Designing a minibinder against a YlbF family regulator

The target is a YlbF family regulator from a Kiritimatiellia bacterium, or possibly one domain of that protein. Its binding site is a helical surface where nonpolar and aromatic side chains lie among polar and charged ones.

Target sequence: MKKELPIANHSPVLQKTAELCQTILEQPAYLRMRDDIMAFLQNEEARAQYEDLCTLQENLHRKQDEGAVISDEEMEAFEQAEALFLASPQAVPFIEAQQSMHEIESEIMEYVRRTFELGRVPQESDFEGGSCGEGCGCHG

Starting binder, 63 residues: SEEKREEVEELLRIYRRFARIYRRIAARGGGGSFFFRRNPEPMPFMLRFLEAEIEQLLRELAQ

Backbone model:
């Protein structure tokens, strides 16, 4: 690996930010996301199921926006398409990979936000109000 | 090689089709649909990821 990172304008903050980005690329969650997304995109059946599901969802949204009635048959078709998609081996890993990366990004952004709010580097106790300690969906 | 070129062209078709789906979802006004039990909608960064992959594949075809 090259020992030097790109440094825009030679800012120490940007140098450290580039090092953070390199670390993100090395995280298992990022690597899993890339693998799971590629596996999904390369599976023709999973792609077709996803496209059908999205088309059905768009139709339901259109009817809801227009105030039209959504029939029981339409809801059943959507529910069956969703069940079929979620049964695909690639679907849940694809969803979870995206959620994991979103949560990592959010934690990093919160750390930075708290630094400006506190005027010092945050410690774990500075995040107690935002932490999920009892099984809510805040870990990725 | 012709086999490599055909592989890249197939990936481009796949990625472009999927990116069109993502753009339609984003145009509705963001992620999140209450119809899904498990939300499969892409996070906003996923469209940018696909666009970068498409650009890379186009560069490979130009070589």
């Amino acid at each position: 690996m090259k020992k030097e990172l790109p440094i825009a304008n030679h800012s120490p903050v940007l140098q450290k930010t580039a090092e953070l980005c390199q670390t993100i690329l090395e995280q298992p969650a990022y690597l899993r996301m890339r693998d799971d997304i590629m596996a999904f995109l390369q599976n023709e059946e999973a792609r077709a199921q996803y496209e059908d599901l999205c088309t059905l969802q768009e139709n339901l949204h259109r009817k809801q926006d227009e105030g039209a009635v959504i029939s029981d048959e339409e809801m059943e078709a959507f529910e069956q398409a969703e069940a079929l998609f979620l049964a695909s081996p690639q679907a849940v890993p694809f969803i979870e990979a995206q959620q994991s990366m979103h949560e990592i990004e959010s934690e990093i952004m919160e750390y930075v936000r708290r630094t400006f709010e506190l005027g010092r580097v945050p410690q774990e106790s500075d995040f107690e109000g935002g932490s999920c300690g009892e099984g809510c969906g805040c870990h990725g | 090689s012709e086999e490599k070129r055909e592989e890249v062209e197939e990936l481009l078709r796949i990625y472009r089709r999927f990116a069109r789906i993502y753009r339609r979802i984003a145009a509705r006004g963001g992620g999140g649909s209450f119809f899904f039990r498990r939300n499969p909608e892409p996070m906003p960064f996923m469209l940018r990821f696909l666009e970068a992959e498409i650009e890379q594949l186009l560069r490979e075809l130009a070589q």

All structures and binding effects here are computed, not measured.

The binder has two helices joined by a loop. At the start, helix 1 lies along target L41, Y50, E51 and C54, loop phenylalanines reach toward target L53, L60 and F78, and helix 2 meets target I37, Q98 and M101. Substitutions are always in the binder, and each variant is made from, and compared with, the best design so far.

1. How does P42R affect the predicted thermodynamic favourability of binding? Binder P42, in helix 2, only grazes target Y50 and Q98. Favourability goes down, and the variant has no reliable modelled pose. With so little contact to lose, the cost may lie in giving up proline's backbone restraint or in fitting a long, charged side chain.

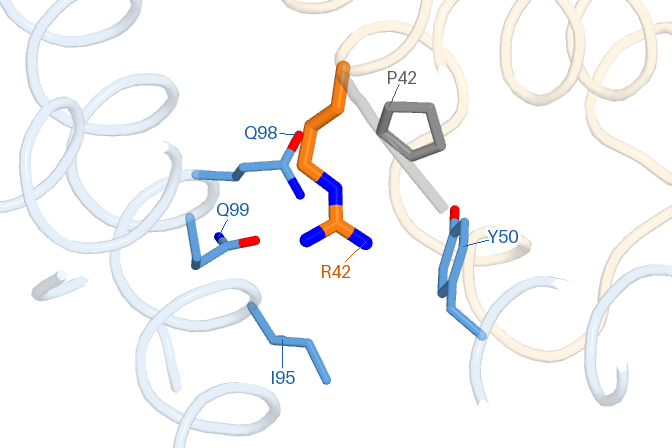
P42R is shown with target Y50, I95, Q98 and Q99, with the old side chain in gray, the new one in orange and target residues in blue. Throughout, dashed lines are the polar contacts of just the one model drawn; the description keeps to bonds found in a majority of the models.

2. Would ordering F18M+N39S+L50D be expected to give a better binder? F18 in helix 1 rests against target F40, L41 and Y50, while loop N39 brushes target I95 and L50 in helix 2 brushes target L41. No, the prediction is a worse binder, with no dependable placement. Aspartate in place of leucine could unsettle the helix, but the substitutions cannot be judged separately.

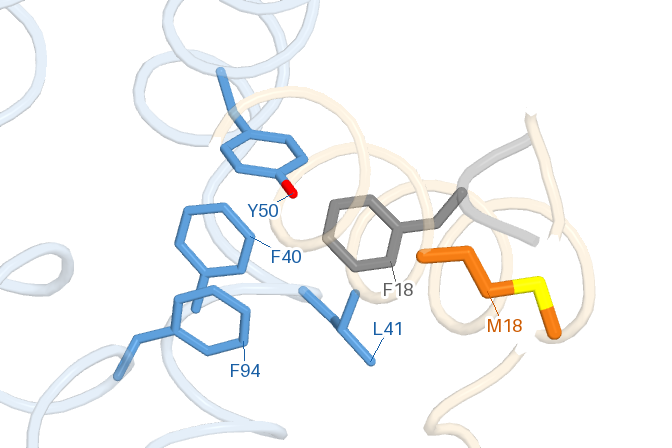
F18M is shown with target F40, L41, Y50 and F94.

3. Is the I21H variant predicted to bind more strongly than the best design so far? Binder I21, in helix 1, sits against target E51 and C54. No, it is predicted to be weaker, and its pose is uncertain. A polar ring probably fits this patch less well than a branched hydrocarbon.

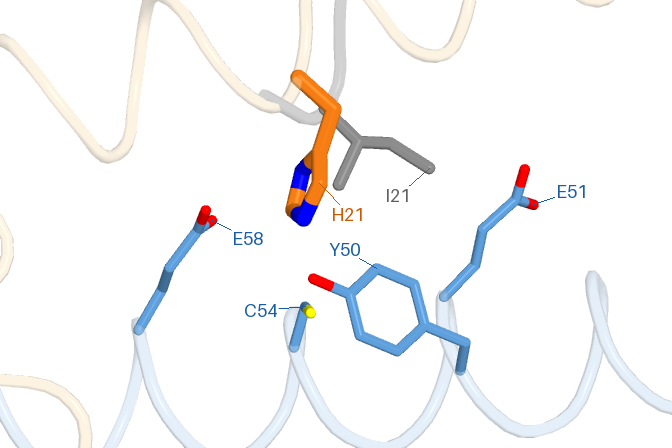
I21H is shown with target Y50, E51, C54 and E58.

4. Does Y22R+P42A+M46I give better predicted affinity? Y22 in helix 1 lightly touches target Y50 and F94. In helix 2, P42 skims target Y50 and Q98, and M46 presses against target I37 and Q98. No, computed affinity is poorer, and no clear pose emerges. Losing the aromatic ring, the proline or the flexible methionine could each contribute.

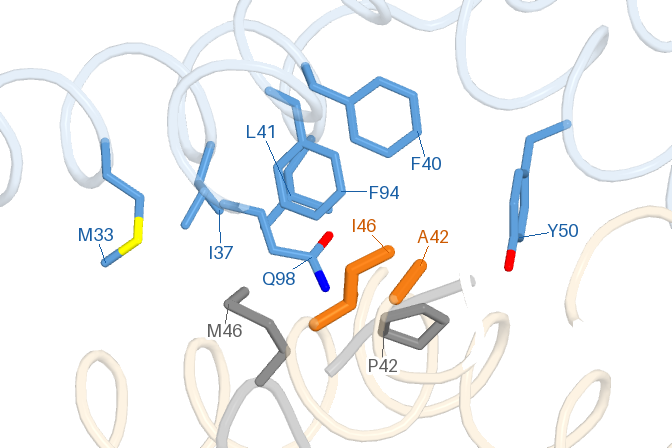
M46I and P42A are shown with target residues including I37, Y50, F94 and Q98.

5. Will F36L+N39H+F45P let the modelled binder engage the target more strongly? In the loop, F36 contacts target L53, Q57 and F78, and N39 just reaches target I95. F45 in helix 2 lies against target M33 and M101. No, it is predicted to engage less strongly, without a settled pose. A new proline may distort helix 2, though the loss of aromatic surface could also matter.

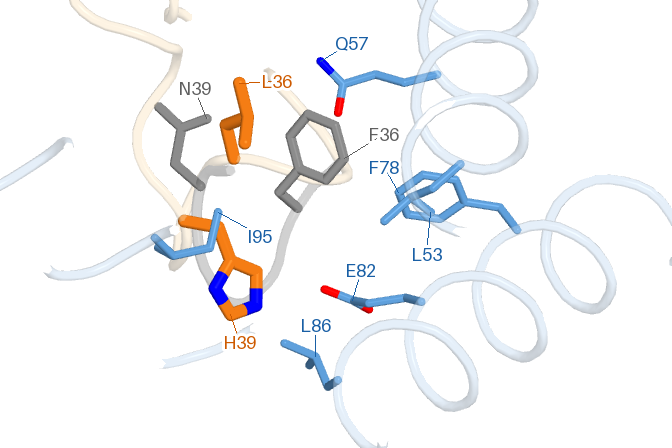
F36L and N39H are shown with target residues including L53, Q57, F78 and I95.

6. What does I14V do to the computed favourability of binding? Binder I14, in helix 1, nestles against target L41 and R47. Favourability goes down, and the binder cannot be placed reliably. Valine is just one carbon smaller, which suggests that this contact needs isoleucine's reach.

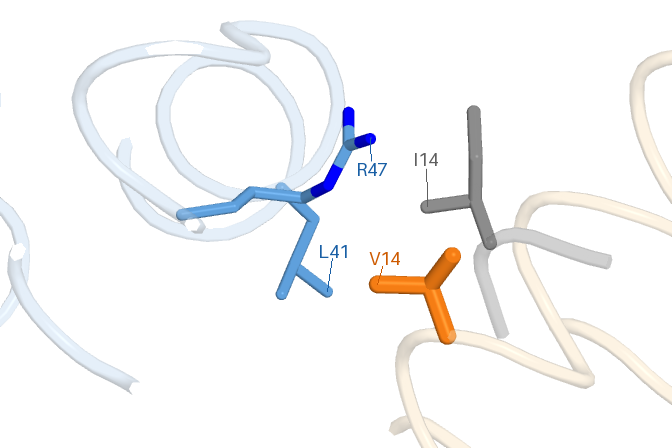
I14V is shown with target L41 and R47.

7. Would ordering F18M+F34P+M43I be expected to yield a better binder? F18 contacts target F40, L41 and Y50, and loop F34 contacts target Q64. M43 in helix 2 touches target Q98 and H102, with a backbone hydrogen bond to that glutamine. Yes, the prediction is a far better binder, and it replaces the starting design as the best so far. M18 lies against target L41, R47 and Y50, P34 meets target Q57 and F78, and I43 makes no lasting contact. Binder F35 leaves target L60, H61 and I70 for L53 and E82, and its backbone hydrogen-bonds to target Q57. Proline may reshape the loop helpfully, but no single substitution can take the credit.

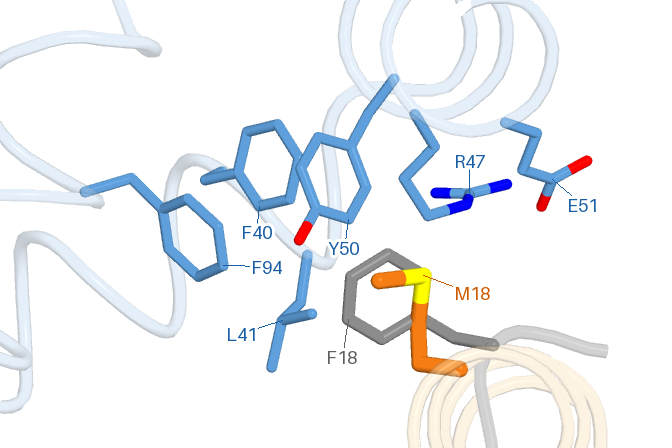
F18M is shown with target residues including F40, L41, R47 and Y50.

8. Is the F49V variant a stronger predicted binder than the best design so far? F49, in helix 2, now rests on target I37, M38 and M101. Yes, it is predicted to be far stronger, and F49V is carried forward. V49 has no consistent target contact, and the pose shifts. Binder Y22 gains packing against target Q98, and binder I25 against target C54 and E58, while binder Y15, R17 and S33 lose packing against target M38, E51 and Q57, respectively. The bulky ring may have kept the binder from a better overall fit.

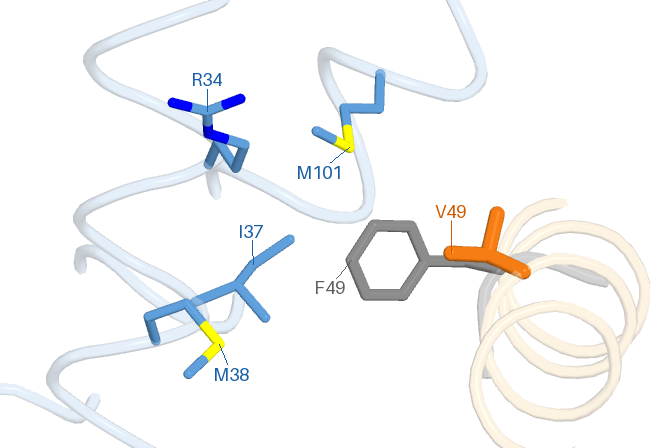
F49V is shown with target R34, I37, M38 and M101.

9. Does M18F+G30D+F35R improve the computed affinity? M18 touches target L41 and Y50, loop G30 has no regular partner, and loop F35 now sits among target Y50, L53, F85, L86 and I95. No, predicted affinity is far poorer, with no trustworthy pose. Putting a charge into that hydrophobic pocket is a plausible cause, though this variant does not isolate it.

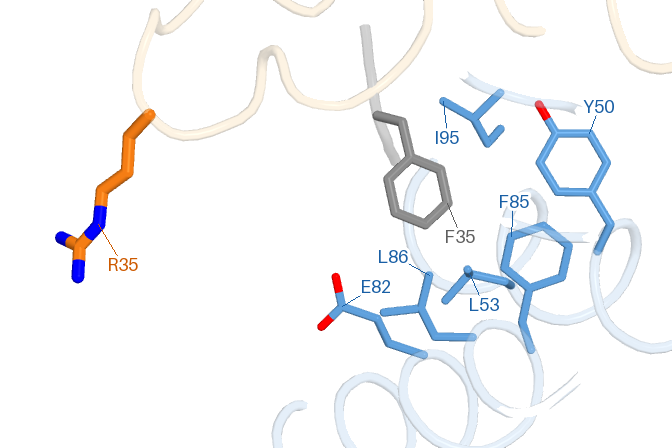
F35R is shown with target Y50, L53, E82, F85, L86 and I95.

10. Will F35R alone let the binder engage more strongly in the model? The F35 ring occupies the pocket lined by target Y50, L53, F85, L86 and I95. No, predicted engagement is far weaker, and the pose is unresolved. Arginine probably cannot replace the ring's nonpolar packing, even with target E82 nearby. Since F35R suffices for a large loss, the effects of M18F and G30D remain unknown.

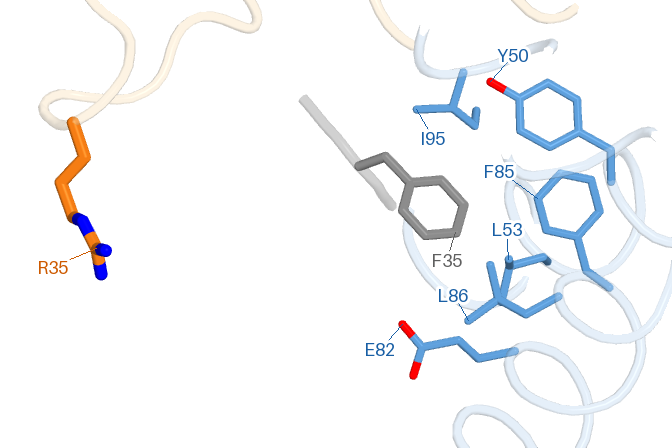
F35R is shown among target Y50, L53, E82, F85, L86 and I95.

11. How is the predicted favourability of binding affected by I25L+F36L+A52G? I25 in helix 1 contacts target C54 and E58, loop F36 now contacts target I95 and Q99, and A52 in helix 2 has no stable target contact. It goes down sharply. L25 keeps only target C54, and neither L36 nor G52 holds on to the target. Binder G31 loses its backbone hydrogen bond to target Q57, and binder P34 and F35 lose target C54 and Y50, respectively. The loop appears to loosen, and glycine may also weaken helix 2.

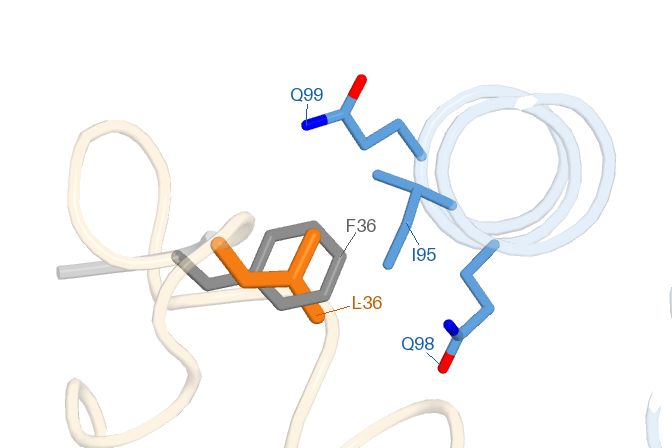
F36L is shown with target I95, Q98 and Q99.

12. Would ordering F36L+N39M+P42A give a better predicted binder? F36 leans on target I95 and Q99, N39 now has no persistent target contact, and P42 lies against target Q99 and H102. No, a far worse binder is expected, with no reliable pose. Trimming side chains around target Q99 may undermine that part of the interface, but each substitution's share is unclear.

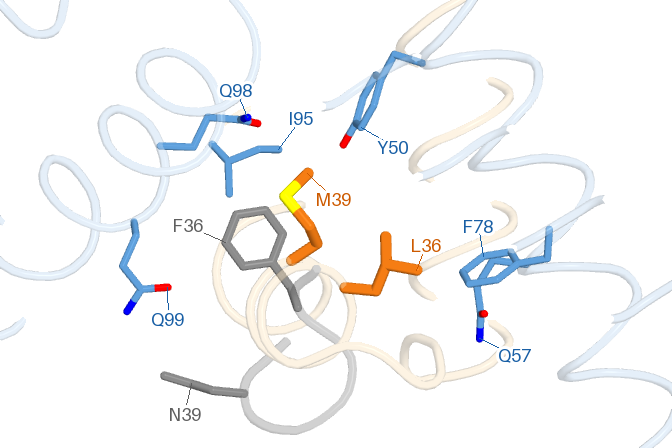
F36L and N39M are shown with target residues including I95, Q98 and Q99.

13. Is the I25L variant computed to be a stronger binder? I25 is seated against target C54 and E58. No, it is predicted to be weaker. L25 only grazes target Y50, C54 and E58, and binder G31 again loses its hydrogen bond to target Q57. The two side chains are the same size, so the position of the branch seems to matter. The larger loss in variant 11 suggests that F36L, A52G or both add a cost there.

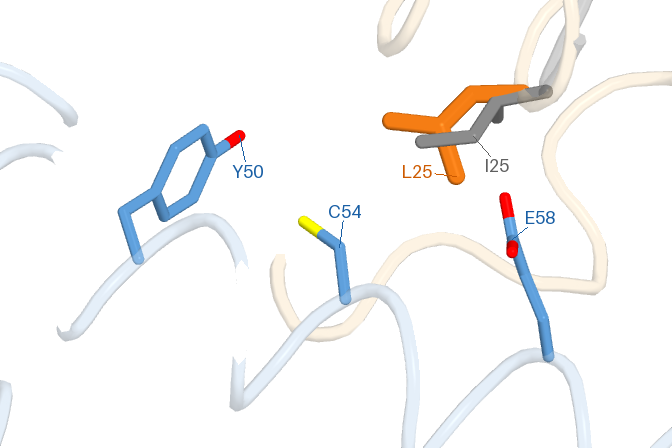
I25L is shown with target Y50, C54 and E58.

14. Does P42A alone give better predicted affinity than the best design so far? P42, near the start of helix 2, contacts target Q99 and H102. No, computed affinity is far poorer, and the placement is uncertain. As arginine also fares badly here, proline's ring probably helps by shaping the backbone, by packing, or both. This substitution could account for variant 12 by itself.

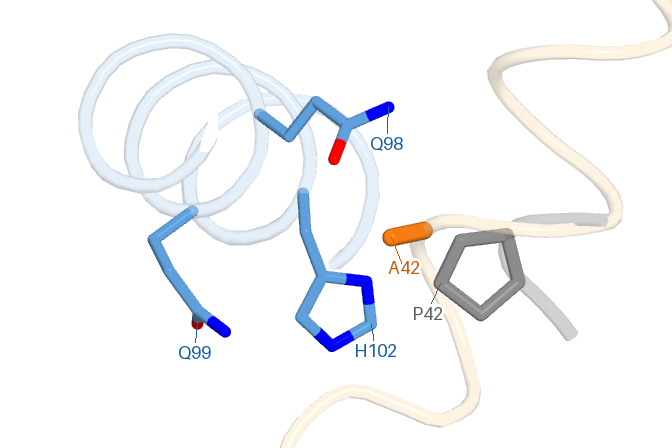
P42A is shown with target Q98, Q99 and H102.

15. Will M18I+I21K+F45T make the modelled binder engage more strongly? M18 meets target L41 and Y50, I21 meets target E51 and C54, and F45 spans target M101, H102 and E105. No, it is predicted to engage far less strongly, and no clear pose is found. Packing may suffer on both helices at once, and any attraction between lysine and nearby target glutamates appears not to compensate.

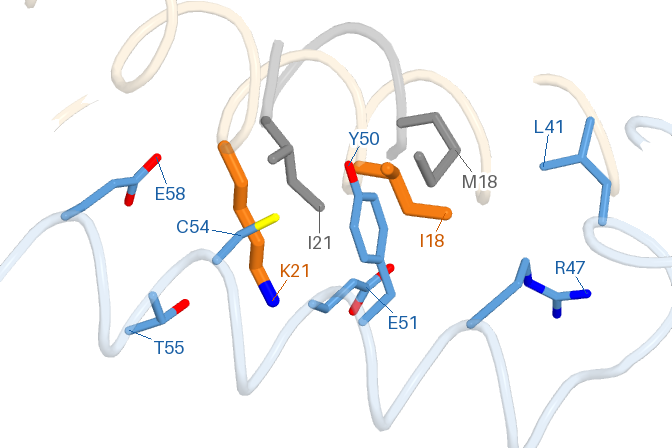
I21K and M18I are shown with target residues including L41, Y50, E51, C54 and E58.

16. How does L50A change the computed favourability of binding? Binder L50, in helix 2, makes no sustained contact with the target. Favourability falls steeply, leaving no dependable pose. Target contacts do not explain this. Leucine may support the binder's own fold, which would also fit the loss in the variant containing L50D.

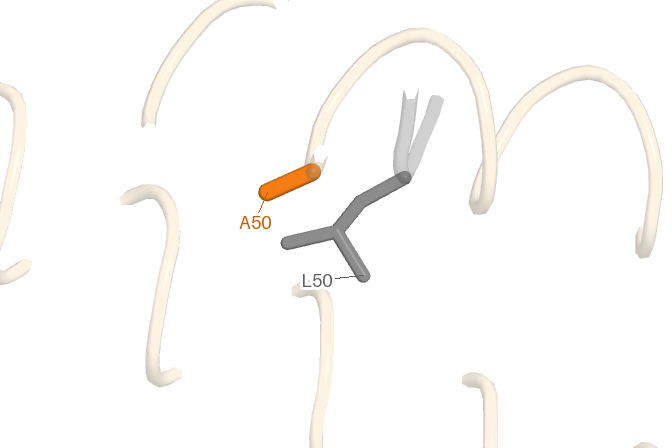
L50A is shown with no target residue close enough to be drawn.

17. Would ordering M18Q be expected to provide a better binder? M18 is tucked against target L41 and Y50. No, the prediction is a far worse binder that cannot be positioned with confidence. Glutamine has a similar length but ends in a polar amide, so this spot probably needs a nonpolar side chain.

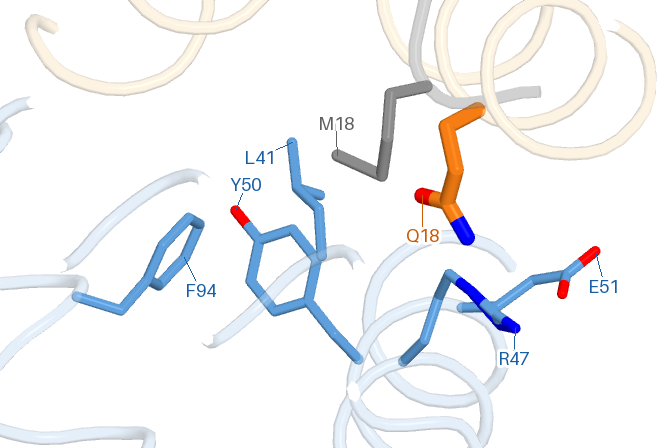
M18Q is shown with target L41, R47, Y50, E51 and F94.

18. Is the E41Q variant predicted to be stronger than the best design so far? Binder E41, early in helix 2, rests against target H102. No, it is computed to be far weaker. Q41 hydrogen-bonds to target Y50 and Q98 and touches target Y50 and I95. Binder M18 gains target F40 and R47, and binder R24 forms a salt bridge with target E51. However, binder Y22 loses its hydrogen bond to target Y50 and its packing against target Q98, and binder I25 loses target E58. Glutamine may compete for the partners of Y22, displacing a better arrangement.

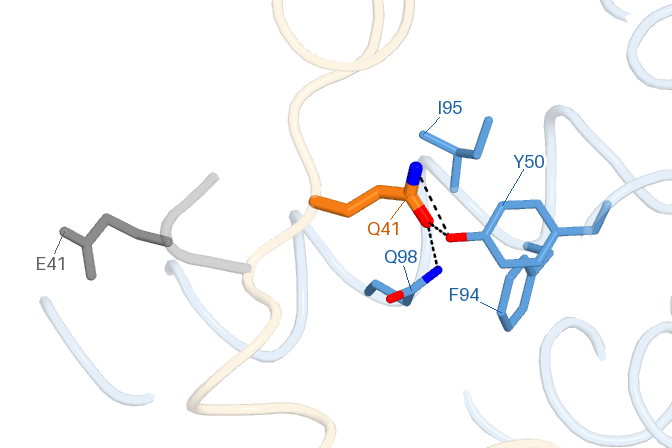
E41Q is shown with target Y50, F94, I95 and Q98, with the old binder laid onto the new pose.

The best design overall is variant 8, which carries F18M+F34P+M43I+F49V. It is predicted to bind far better than the starting design, and its interface is modelled with confidence.

Final sequence: SEEKREEVEELLRIYRRMARIYRRIAARGGGGSPFFRRNPEPIPFMLRVLEAEIEQLLRELAQ

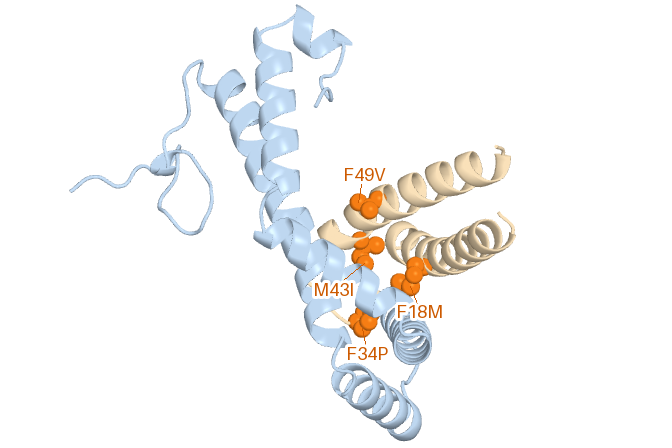
The whole final complex is shown with the target in pale blue, the binder in pale orange and the side chains that differ from the start as orange spheres.

Against this target, the predictions favor closely fitted nonpolar side chains on helix 1: isoleucine at 14 against target L41 and R47, methionine at 18 against target L41 and Y50, and isoleucines at 21 and 25 around target C54. In the loop they favor phenylalanine at 35, in the pocket of target Y50, L53, F85, L86 and I95. On helix 2 they favor glutamate at 41 and proline at 42 beside target H102, valine over phenylalanine at 49, and leucine at 50, probably for the fold.

Other parts of the modelled interface are never tested singly. Binder P34, F36 and F45 add packing, and binder Y22 hydrogen-bonds to target Y50 and Q98. Binder R17, R24, R28 and R48 form salt bridges with target E51, E58, D65 and E105, respectively.

The predictions argue against polar or charged side chains at binder positions 18, 21 and 35, smaller ones at 14 and 50, and replacing the proline at 42. They also disfavor leucine at 25 and glutamine at 41, conservative as those substitutions look.